# Reading a nanobody interface with an Aeromonas DUF4348 protein

The starting design was a 118-residue nanobody that sat against a DUF4348 domain-containing protein from Aeromonas, using all three CDR loops and part of its framework. All structures and binding effects here were computed, and none was measured at the bench.

Target: MKIPQLFKLVILLFMSSQCIAESCPADSFDDFSRIFINEIEVQTRYTAKPVDIVFYQDLDGDIKEVNESRFFKLSDFPVVSSKGADGDREIKIDKDNLEAVIKGRDSGYQVSLSFSKKDKCWYLVKITDHSM

Starting nanobody: QVQLVESGGGLVQAGGSLRLSCAASGFTFSSYRMAWFRRAPGKEREFVAAISQNGGQPFYTDSVKGRFTISRDHAKNTVSLQMNSLRPEDTAVYYCATPNPGLDRYYWGQGTRVTVSA

Computed backbone of the complex, before any changes:
């Protein structure tokens, strides 16, 4: 008899609480990394400032690792996507290393995204460009 | 600033050959992989071929495997695309490209037009 009023109030509170409580795109690493790769707004908000960039140079037969720290501008995004200029890409999630690996089918594109948890949310902290 | 200038395009009959060249400047050429893309009329740009920094690892899209050969010359700062057994569907503007490490972005040349007549 009063249950419908109480039920409506509880629903309203849950809806309000859900709207206020949504501070992170996802809790699990798997869900977050897939959202991150496919949503530019998530990339702009959840990329570390600075983010570490690792890539490789061939110096007369010696492979040298290059490490940089970058502050991405809004115009730099997307820094990764499931489809690039080289076409569709495969995504592999490595939960043990908190990494997502994105590989081009035929192009030699291969990038690893490394994530770390900060203040309850996941952040991209390193991009390793393995493309050869 | 990065500059990529393609040359060698033209009109050729089906079954013929062309060699494209790309002169690169404004960056350390040997430190970057190089690529060729193409844009056919009314279509989006598509990947054709790429070559590793040292030239030892080429990559090709399926439709050009066995017909096209990518190579690079560190002494001349050039990347080349030898195109054999050309088909009308290879008609496109061909672009030389180099990726920026850590970004999903390429520097592009102006393109060179290839027309393959039946």
């Amino acid at each position: 008899m009063k249950i419908p009023q109480l039920f409506k109030l509880v629903i309203l509170l849950f809806m309000s609480s859900q709207c206020i409580a949504e501070s992170c795109p996802a809790d699990s690493f798997d869900d977050f990394s897939r959202i991150f790769i496919n949503e530019i707004e998530v990339q702009t908000r959840y990329t570390a400032k600075p983010v570490d960039i690792v890539f490789y140079q061939d110096l007369d037969g010696d492979i040298k690792e290059v490490n940089e720290s970058r502050f991405f501008k809004l115009s730099d995004f997307p820094v990764v996507s499931s489809k690039g200029a080289d076409g569709d890409r495969e995504i592999k999630i490595d939960k043990d290393n908190l990494e997502a690996v994105i590989k081009g089918r035929d192009s030699g594109y291969q990038v690893s995204l490394s994530f770390s948890k900060k203040d309850k949310c996941w952040y991209l902290v390193k991009i390793t460009d393995h493309s050869m | 600033q990065v500059q990529l200038v393609e040359s060698g395009g033209g009109l050729v009959q089906a079954g013929g050959s062309l060699r494209l060249s790309c002169a690169a400047s404004g960056f350390t050429f040997s430190s970057y992989r190089m690529a060729w893309f193409r844009r056919a009329p009314g279509k989006e740009r598509e990947f054709v071929a790429a070559i590793s920094q040292n030239g030892g690892q080429p990559f090709y899209t399926d439709s050009v495997k066995g017909r096209f050969t990518i190579s690079r010359d560190h002494a001349k700062n050039t990347v080349s695309l030898q195109m054999n057994s050309l088909r009308p569907e290879d008609t496109a503007v061909y672009y030389c490209a180099t990726p920026n490490p850590g970004l999903d972005r390429y520097y592009w040349g102006q393109g060179t037009r290839v027309t393959v007549s039946a």

Numbering runs sequentially along each chain, without an antibody scheme. CDR3 lay across the target's strand residue Phe55 and the stretch from Arg70 to Arg89. CDR1 and CDR2 met the target around Gln57, Asp58, Ser107 and Met132, while the framework rested on target Ala85, Asp86 and Ser107. Each design was built from, and compared with, the best one so far, called the template.

## CDR3 and the surface beneath it

The first design changed aspartate 104 to tyrosine. The aspartate lay against target Val79 and Val80, hydrogen-bonded to Ser81 and formed a salt bridge with Arg89. The predicted effect on affinity was strongly detrimental. No reliable binding pose emerged, plausibly because a bulky, neutral ring could not replace a compact charged group.

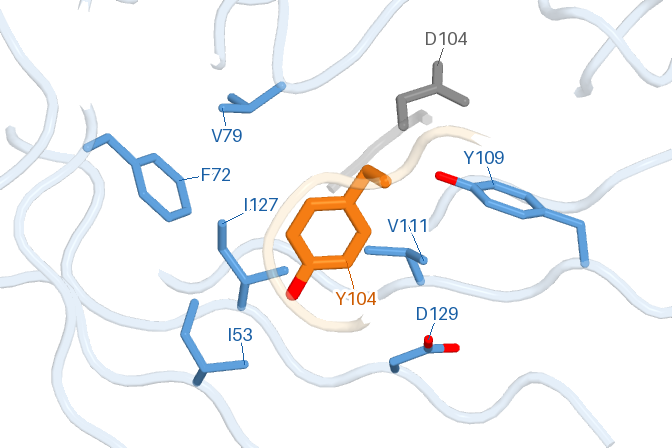
Aspartate 104 to tyrosine, with the old side chain gray, the new one orange, and target residues including Val79, Tyr109 and Asp129 blue. These views use one predicted model apiece and draw its polar contacts as dashes; the text follows the consensus of the predictions, so the two can differ.

Next came proline 101 to isoleucine. The proline rested on target Phe55, and its backbone hydrogen-bonded to Arg70. Predicted binding rose, and this design became the template. Ile101 made the same two contacts, so they did not explain the gain, though a branched hydrocarbon may have fitted the aromatic ring better.

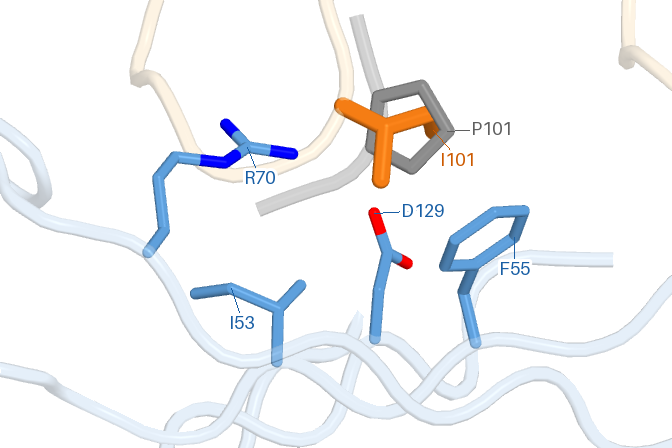
Proline 101 to isoleucine, beside target Phe55 and Arg70.

Tyrosine 106 to threonine replaced a ring that leaned on target Ala85. The modelled hold on the target loosened greatly, and the binder could not be placed with confidence. Threonine was probably too short to cover the alanine or support CDR3 as the ring had.

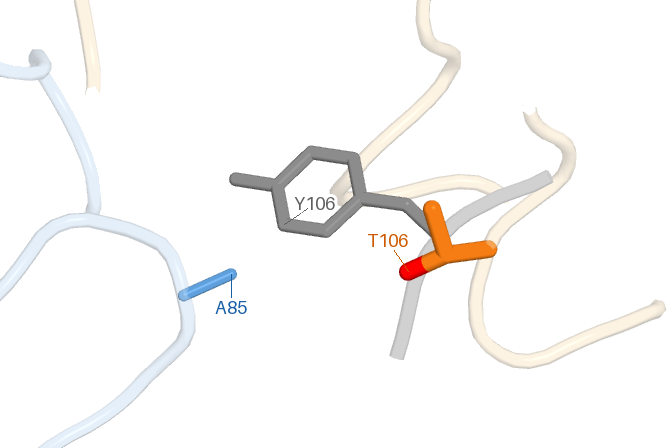
Tyrosine 106 to threonine, overlaid on the template's pose near target Ala85.

Aspartate 104 to phenylalanine again altered the partner of target Ser81 and Arg89. This variant was expected to bind far less avidly than the template. Its pose was uncertain, but phenylalanine offers neither a charge nor side-chain hydrogen bonds, a likely handicap beside those polar residues.

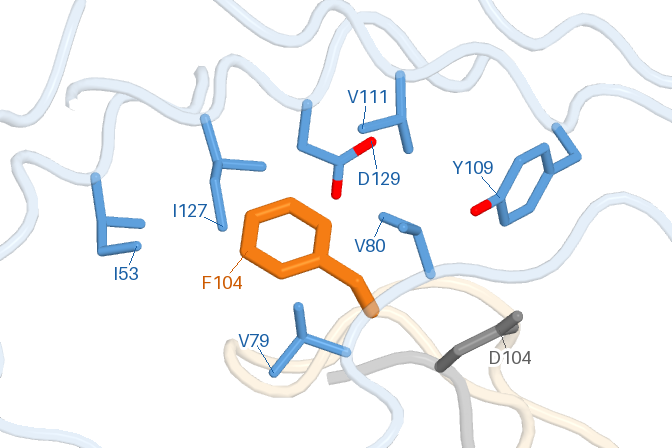
Aspartate 104 to phenylalanine, with target Val79, Val80 and Tyr109.

## CDR2 beside target Asp58

Asparagine 54 to arginine changed a residue that touched and hydrogen-bonded to target Asp58. The complex was predicted to form less readily, so the template kept asparagine. Arg54 still touched Asp58, but with neither a hydrogen bond nor a salt bridge. In this setting, the opposite charge apparently did not make up for the lost bond.

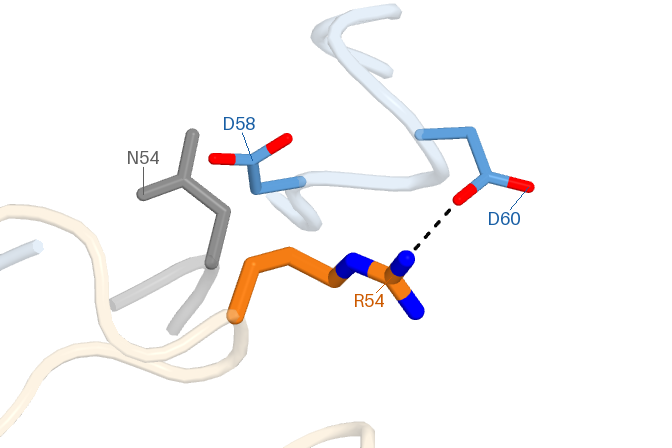
Asparagine 54 to arginine, near target Asp58 and Asp60.

## CDR3 and CDR1 along the target's strands

One design combined isoleucine 101 to glutamine with tyrosine 106 to valine, replacing the side chains on target Phe55 and Ala85, respectively. The computed effect on affinity was severely detrimental, with no dependable pose. Both substitutions may have reduced nonpolar contact, but this design could not apportion the loss.

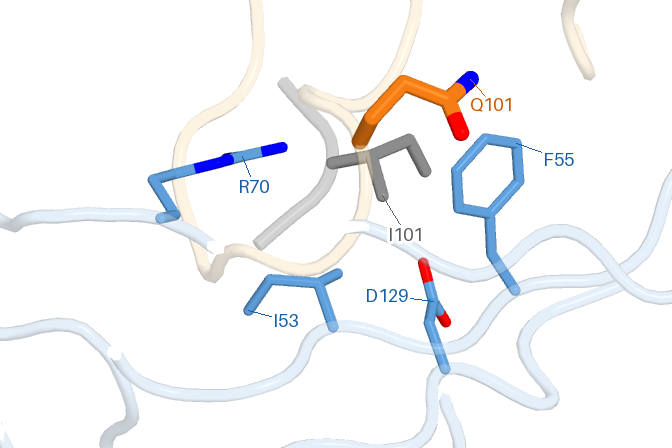
Isoleucine 101 to glutamine, one of the paired substitutions, with target Phe55 and Arg70.

Glycine 102 to isoleucine added a side chain where the binder only grazed target Ile53, Arg70, Phe72, Val79 and Ile127. Predicted binding dropped sharply, and no convincing pose was found. Although the surroundings were largely hydrophobic, there may have been no spare room, or the loop may have needed backbone angles that favor glycine.

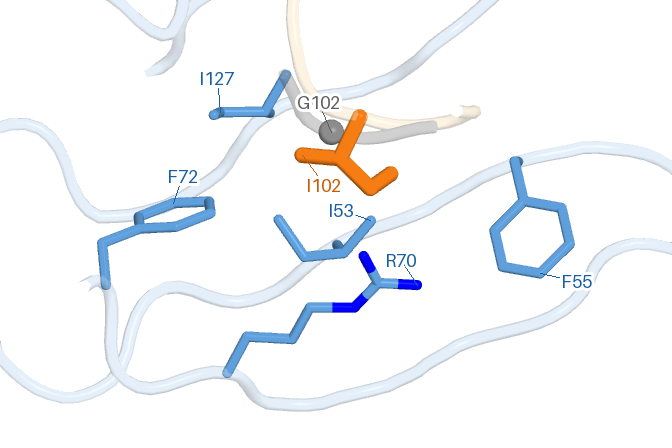
Glycine 102 to isoleucine, among target Ile53, Phe55, Arg70, Phe72 and Ile127.

In CDR1, serine 31 to leucine changed a residue lying against target Gln57. The modelled hold tightened, and Leu31 joined Ile101 in the template. Leucine also lay against Gln57, perhaps covering more of it. Binder Gln53 gained a hydrogen bond to the backbone of target Asp58, while binder Ser52 eased away from target Met132, so a small shift of CDR2 may have contributed.

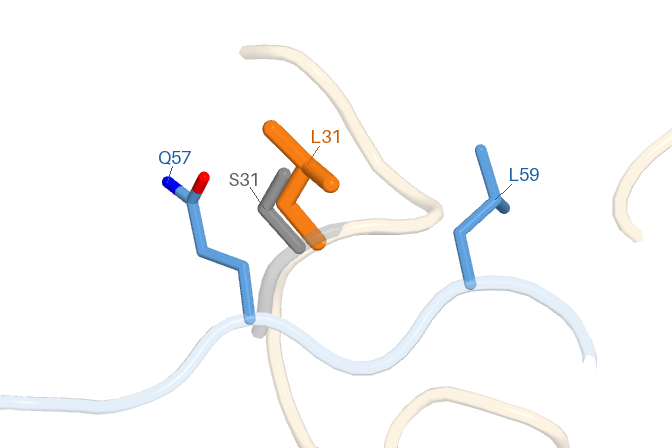
Serine 31 to leucine, with target Gln57 and Leu59.

Glycine 102 to isoleucine was then tried on this template, where the glycine still just brushed target Ile53, Phe72 and their neighbors. The variant was predicted to bind much less avidly. It again lacked a trustworthy pose, suggesting that the CDR1 change had not relieved the constraint on CDR3.

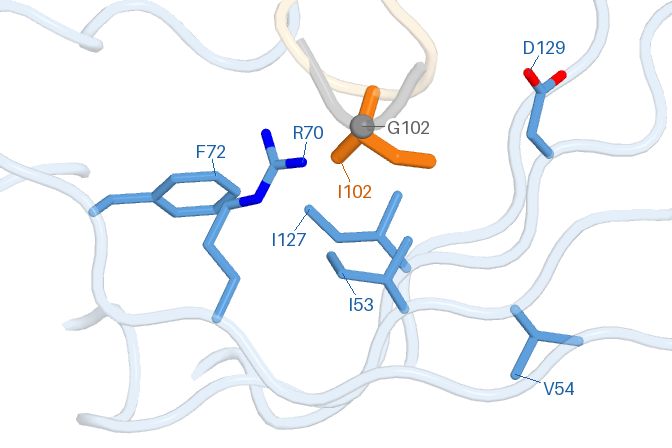
Glycine 102 to isoleucine in the Leu31 template, near target Ile53, Arg70, Phe72 and Asp129.

## The target's Ser107 loop and the CDR3 backbone

Phenylalanine 59 to serine removed a CDR2 ring that covered target Ser107, Gly108 and Met132. In the prediction, the complex formed far less readily. Ser59 hydrogen-bonded to the backbone of target Asp106, but the ring's contacts disappeared, as did the bond from binder Gln53 to target Asp58. One new hydrogen bond seemed a poor trade for broad aromatic contact.

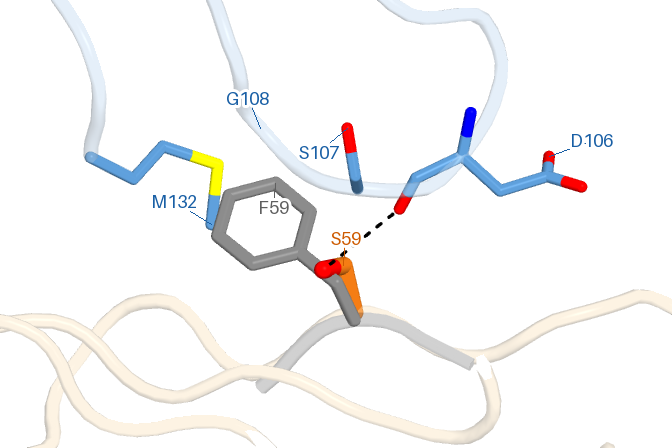
Phenylalanine 59 to serine, with target Asp106, Ser107, Gly108 and Met132.

Glycine 102 to serine put a small polar group where the binder skimmed target Ile53 and Arg70. The expected effect on affinity was heavily detrimental, and the pose could not be settled. That serine also fared badly pointed to a need for glycine itself, whether for its size or its backbone freedom.

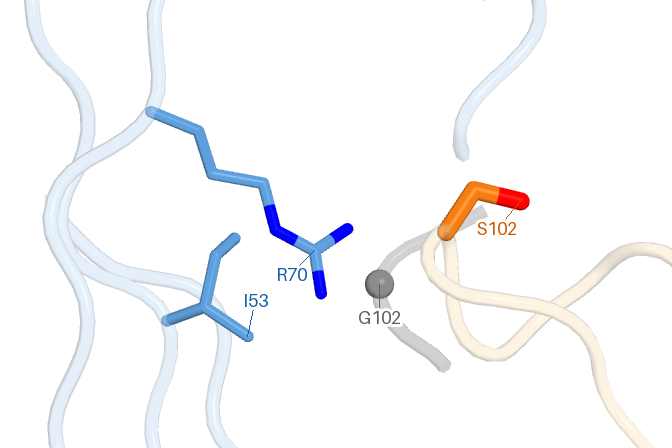
Glycine 102 to serine, superimposed on the template's pose beside target Ile53 and Arg70.

## Along the target from Phe55 to Asp60

Another design paired asparagine 54 to arginine with glycine 56 to valine. In this template Asn54 made only glancing contact with target Asp58, and Gly56 had no consistent partner. Predicted binding rose, and both substitutions entered the template. Arg54 now lay against target Asp58 and Asp60 and formed a salt bridge with Asp58, while Val56 made no lasting contact.

Arginine alone had been unfavorable earlier, so context evidently mattered. Val56 may have shaped the loop to aim the charge at this acidic patch, but Leu31 had also arrived in between, and no design separated these influences.

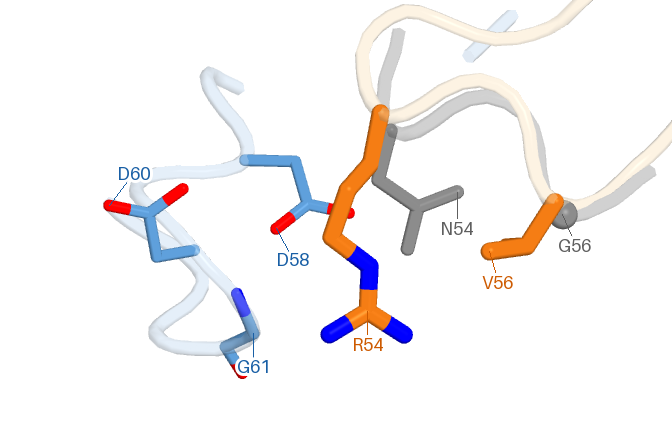
Asparagine 54 to arginine and glycine 56 to valine, near target Asp58, Asp60 and Gly61.

Isoleucine 101 to glutamine was next made alone, at the contact with target Phe55 and Arg70. The computed hold loosened, and isoleucine stayed. Gln101 kept both contacts, and neighboring CDR3 residues even added others with target Asp129 and Val79. The contacts therefore did not explain the loss, although a polar amide may have suited Phe55 less well. The drop was milder than in the earlier pairing, hinting that Val106 had done harm there, albeit on a different template.

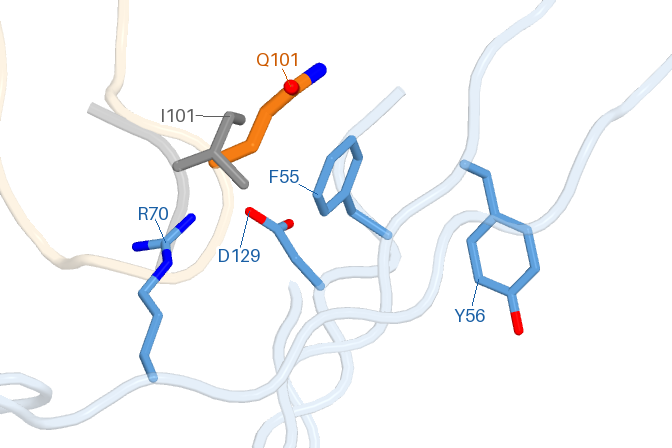
Isoleucine 101 to glutamine, with target Phe55, Tyr56, Arg70 and Asp129.

## Around target Met132 and Arg89

Serine 52 to threonine added a methyl group to a residue that scarcely reached target Met132. The variant was expected to bind far less avidly than the template. Thr52 did contact Met132, but binder Arg33 exchanged its hydrogen bond to target Ser107 for bonds to Asp129 and Ser131, and binder Gln53 no longer rested against target Asp58. The extra bulk may have displaced its neighbors, though the contacts did not clearly account for so large a loss.

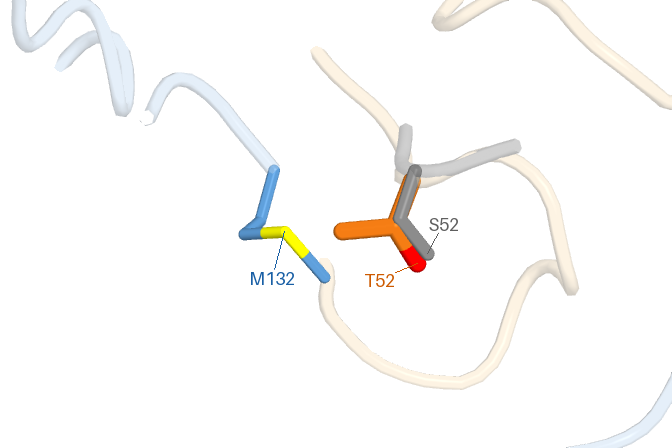
Serine 52 to threonine, beside target Met132.

Arginine 54 to glutamine and aspartate 104 to glutamate together altered the residues that formed salt bridges with target Asp58 and Arg89. The modelled complex formed much less readily. Gln54 hydrogen-bonded to the Asp58 backbone but lost the salt bridge and the Asp60 contact. Glu104 kept its bridge to Arg89 and reached target Pro78, yet lost the hydrogen bonds to Ser81. Either the missing charge or the longer acid could have been responsible, or both.

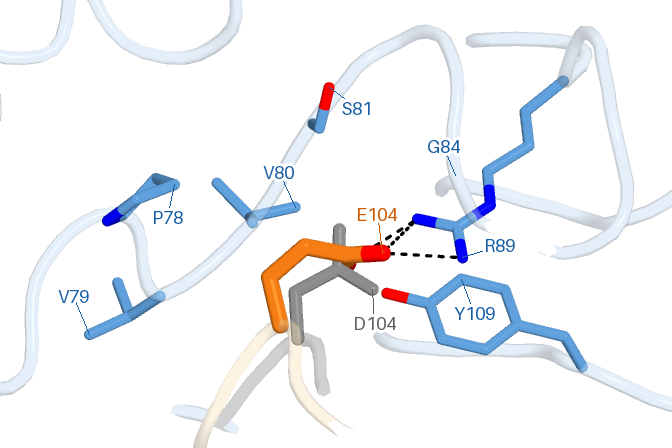
Aspartate 104 to glutamate, one of the paired substitutions, with target Pro78, Ser81 and Arg89.

Arginine 33 to tyrosine changed a CDR1 residue that hydrogen-bonded to the backbone of target Ser107 and lay along Ser131 and Met132. The predicted hold loosened greatly. Tyr33 retained the latter two contacts but lost the hydrogen bond, and binder Gln53 lost its contacts with target Asp58. Arginine's flexible reach and hydrogen-bond donors probably suited this site better than a rigid ring.

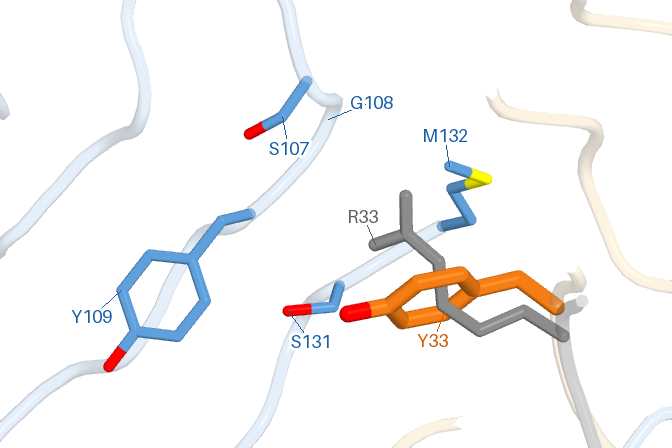
Arginine 33 to tyrosine, with target Ser107, Ser131 and Met132.

Aspartate 104 to tryptophan replaced the acid that sat on target Val79 and Val80 and bonded to Ser81 and Arg89. Computed binding dropped steeply, leaving no credible pose. As with the other aromatics here, added bulk and lost polar bonds were the likely causes.

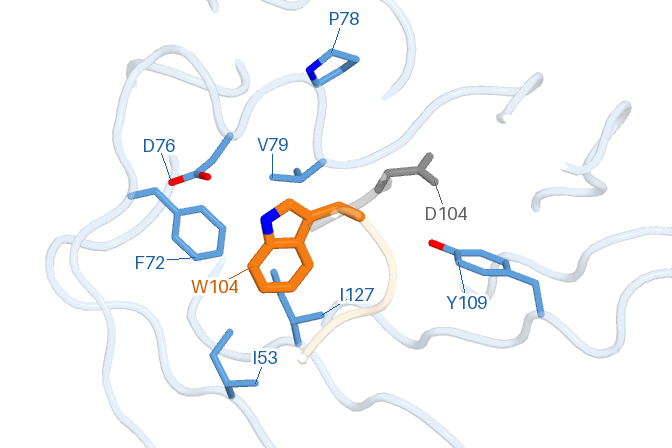
Aspartate 104 to tryptophan, among target Phe72, Pro78, Val79 and Tyr109.

## The whole interface

The best design carried serine 31 to leucine, asparagine 54 to arginine, glycine 56 to valine and proline 101 to isoleucine. It was predicted to bind far better than the start, and its interface was modelled with confidence.

Best design: QVQLVESGGGLVQAGGSLRLSCAASGFTFSLYRMAWFRRAPGKEREFVAAISQRGVQPFYTDSVKGRFTISRDHAKNTVSLQMNSLRPEDTAVYYCATPNIGLDRYYWGQGTRVTVSA

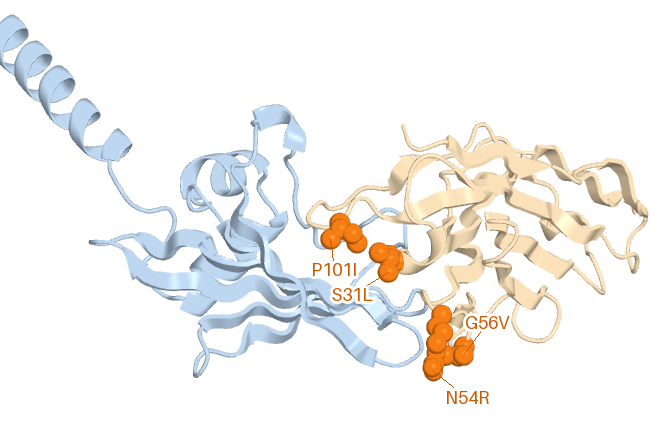
The final complex, with the target pale blue, the binder pale orange and the side chains that differ from the start as orange spheres.

In the binder's CDR3, the predictions favored a short acid, Asp104, facing target Ser81 and Arg89, with hydrophobic Ile101 on target Phe55, glycine at 102 and the Tyr106 ring over target Ala85. Around target Ser107 and Met132, they favored a long hydrogen-bond donor at binder Arg33, an aromatic at Phe59 and a small side chain at Ser52. Leucine was preferred to serine at binder position 31, against target Gln57. Binder Arg54 suited target Asp58 and Asp60, but was favored only with Val56 and Leu31 present.

The predictions argued against aromatics at binder position 104, adding a side chain at 102, shrinking the rings at 59 or 106, and placing glutamine at 101, threonine at 52 or tyrosine at 33. Several unfavorable designs gained contacts, so a new bond was best judged alongside what the rest of the interface gave up.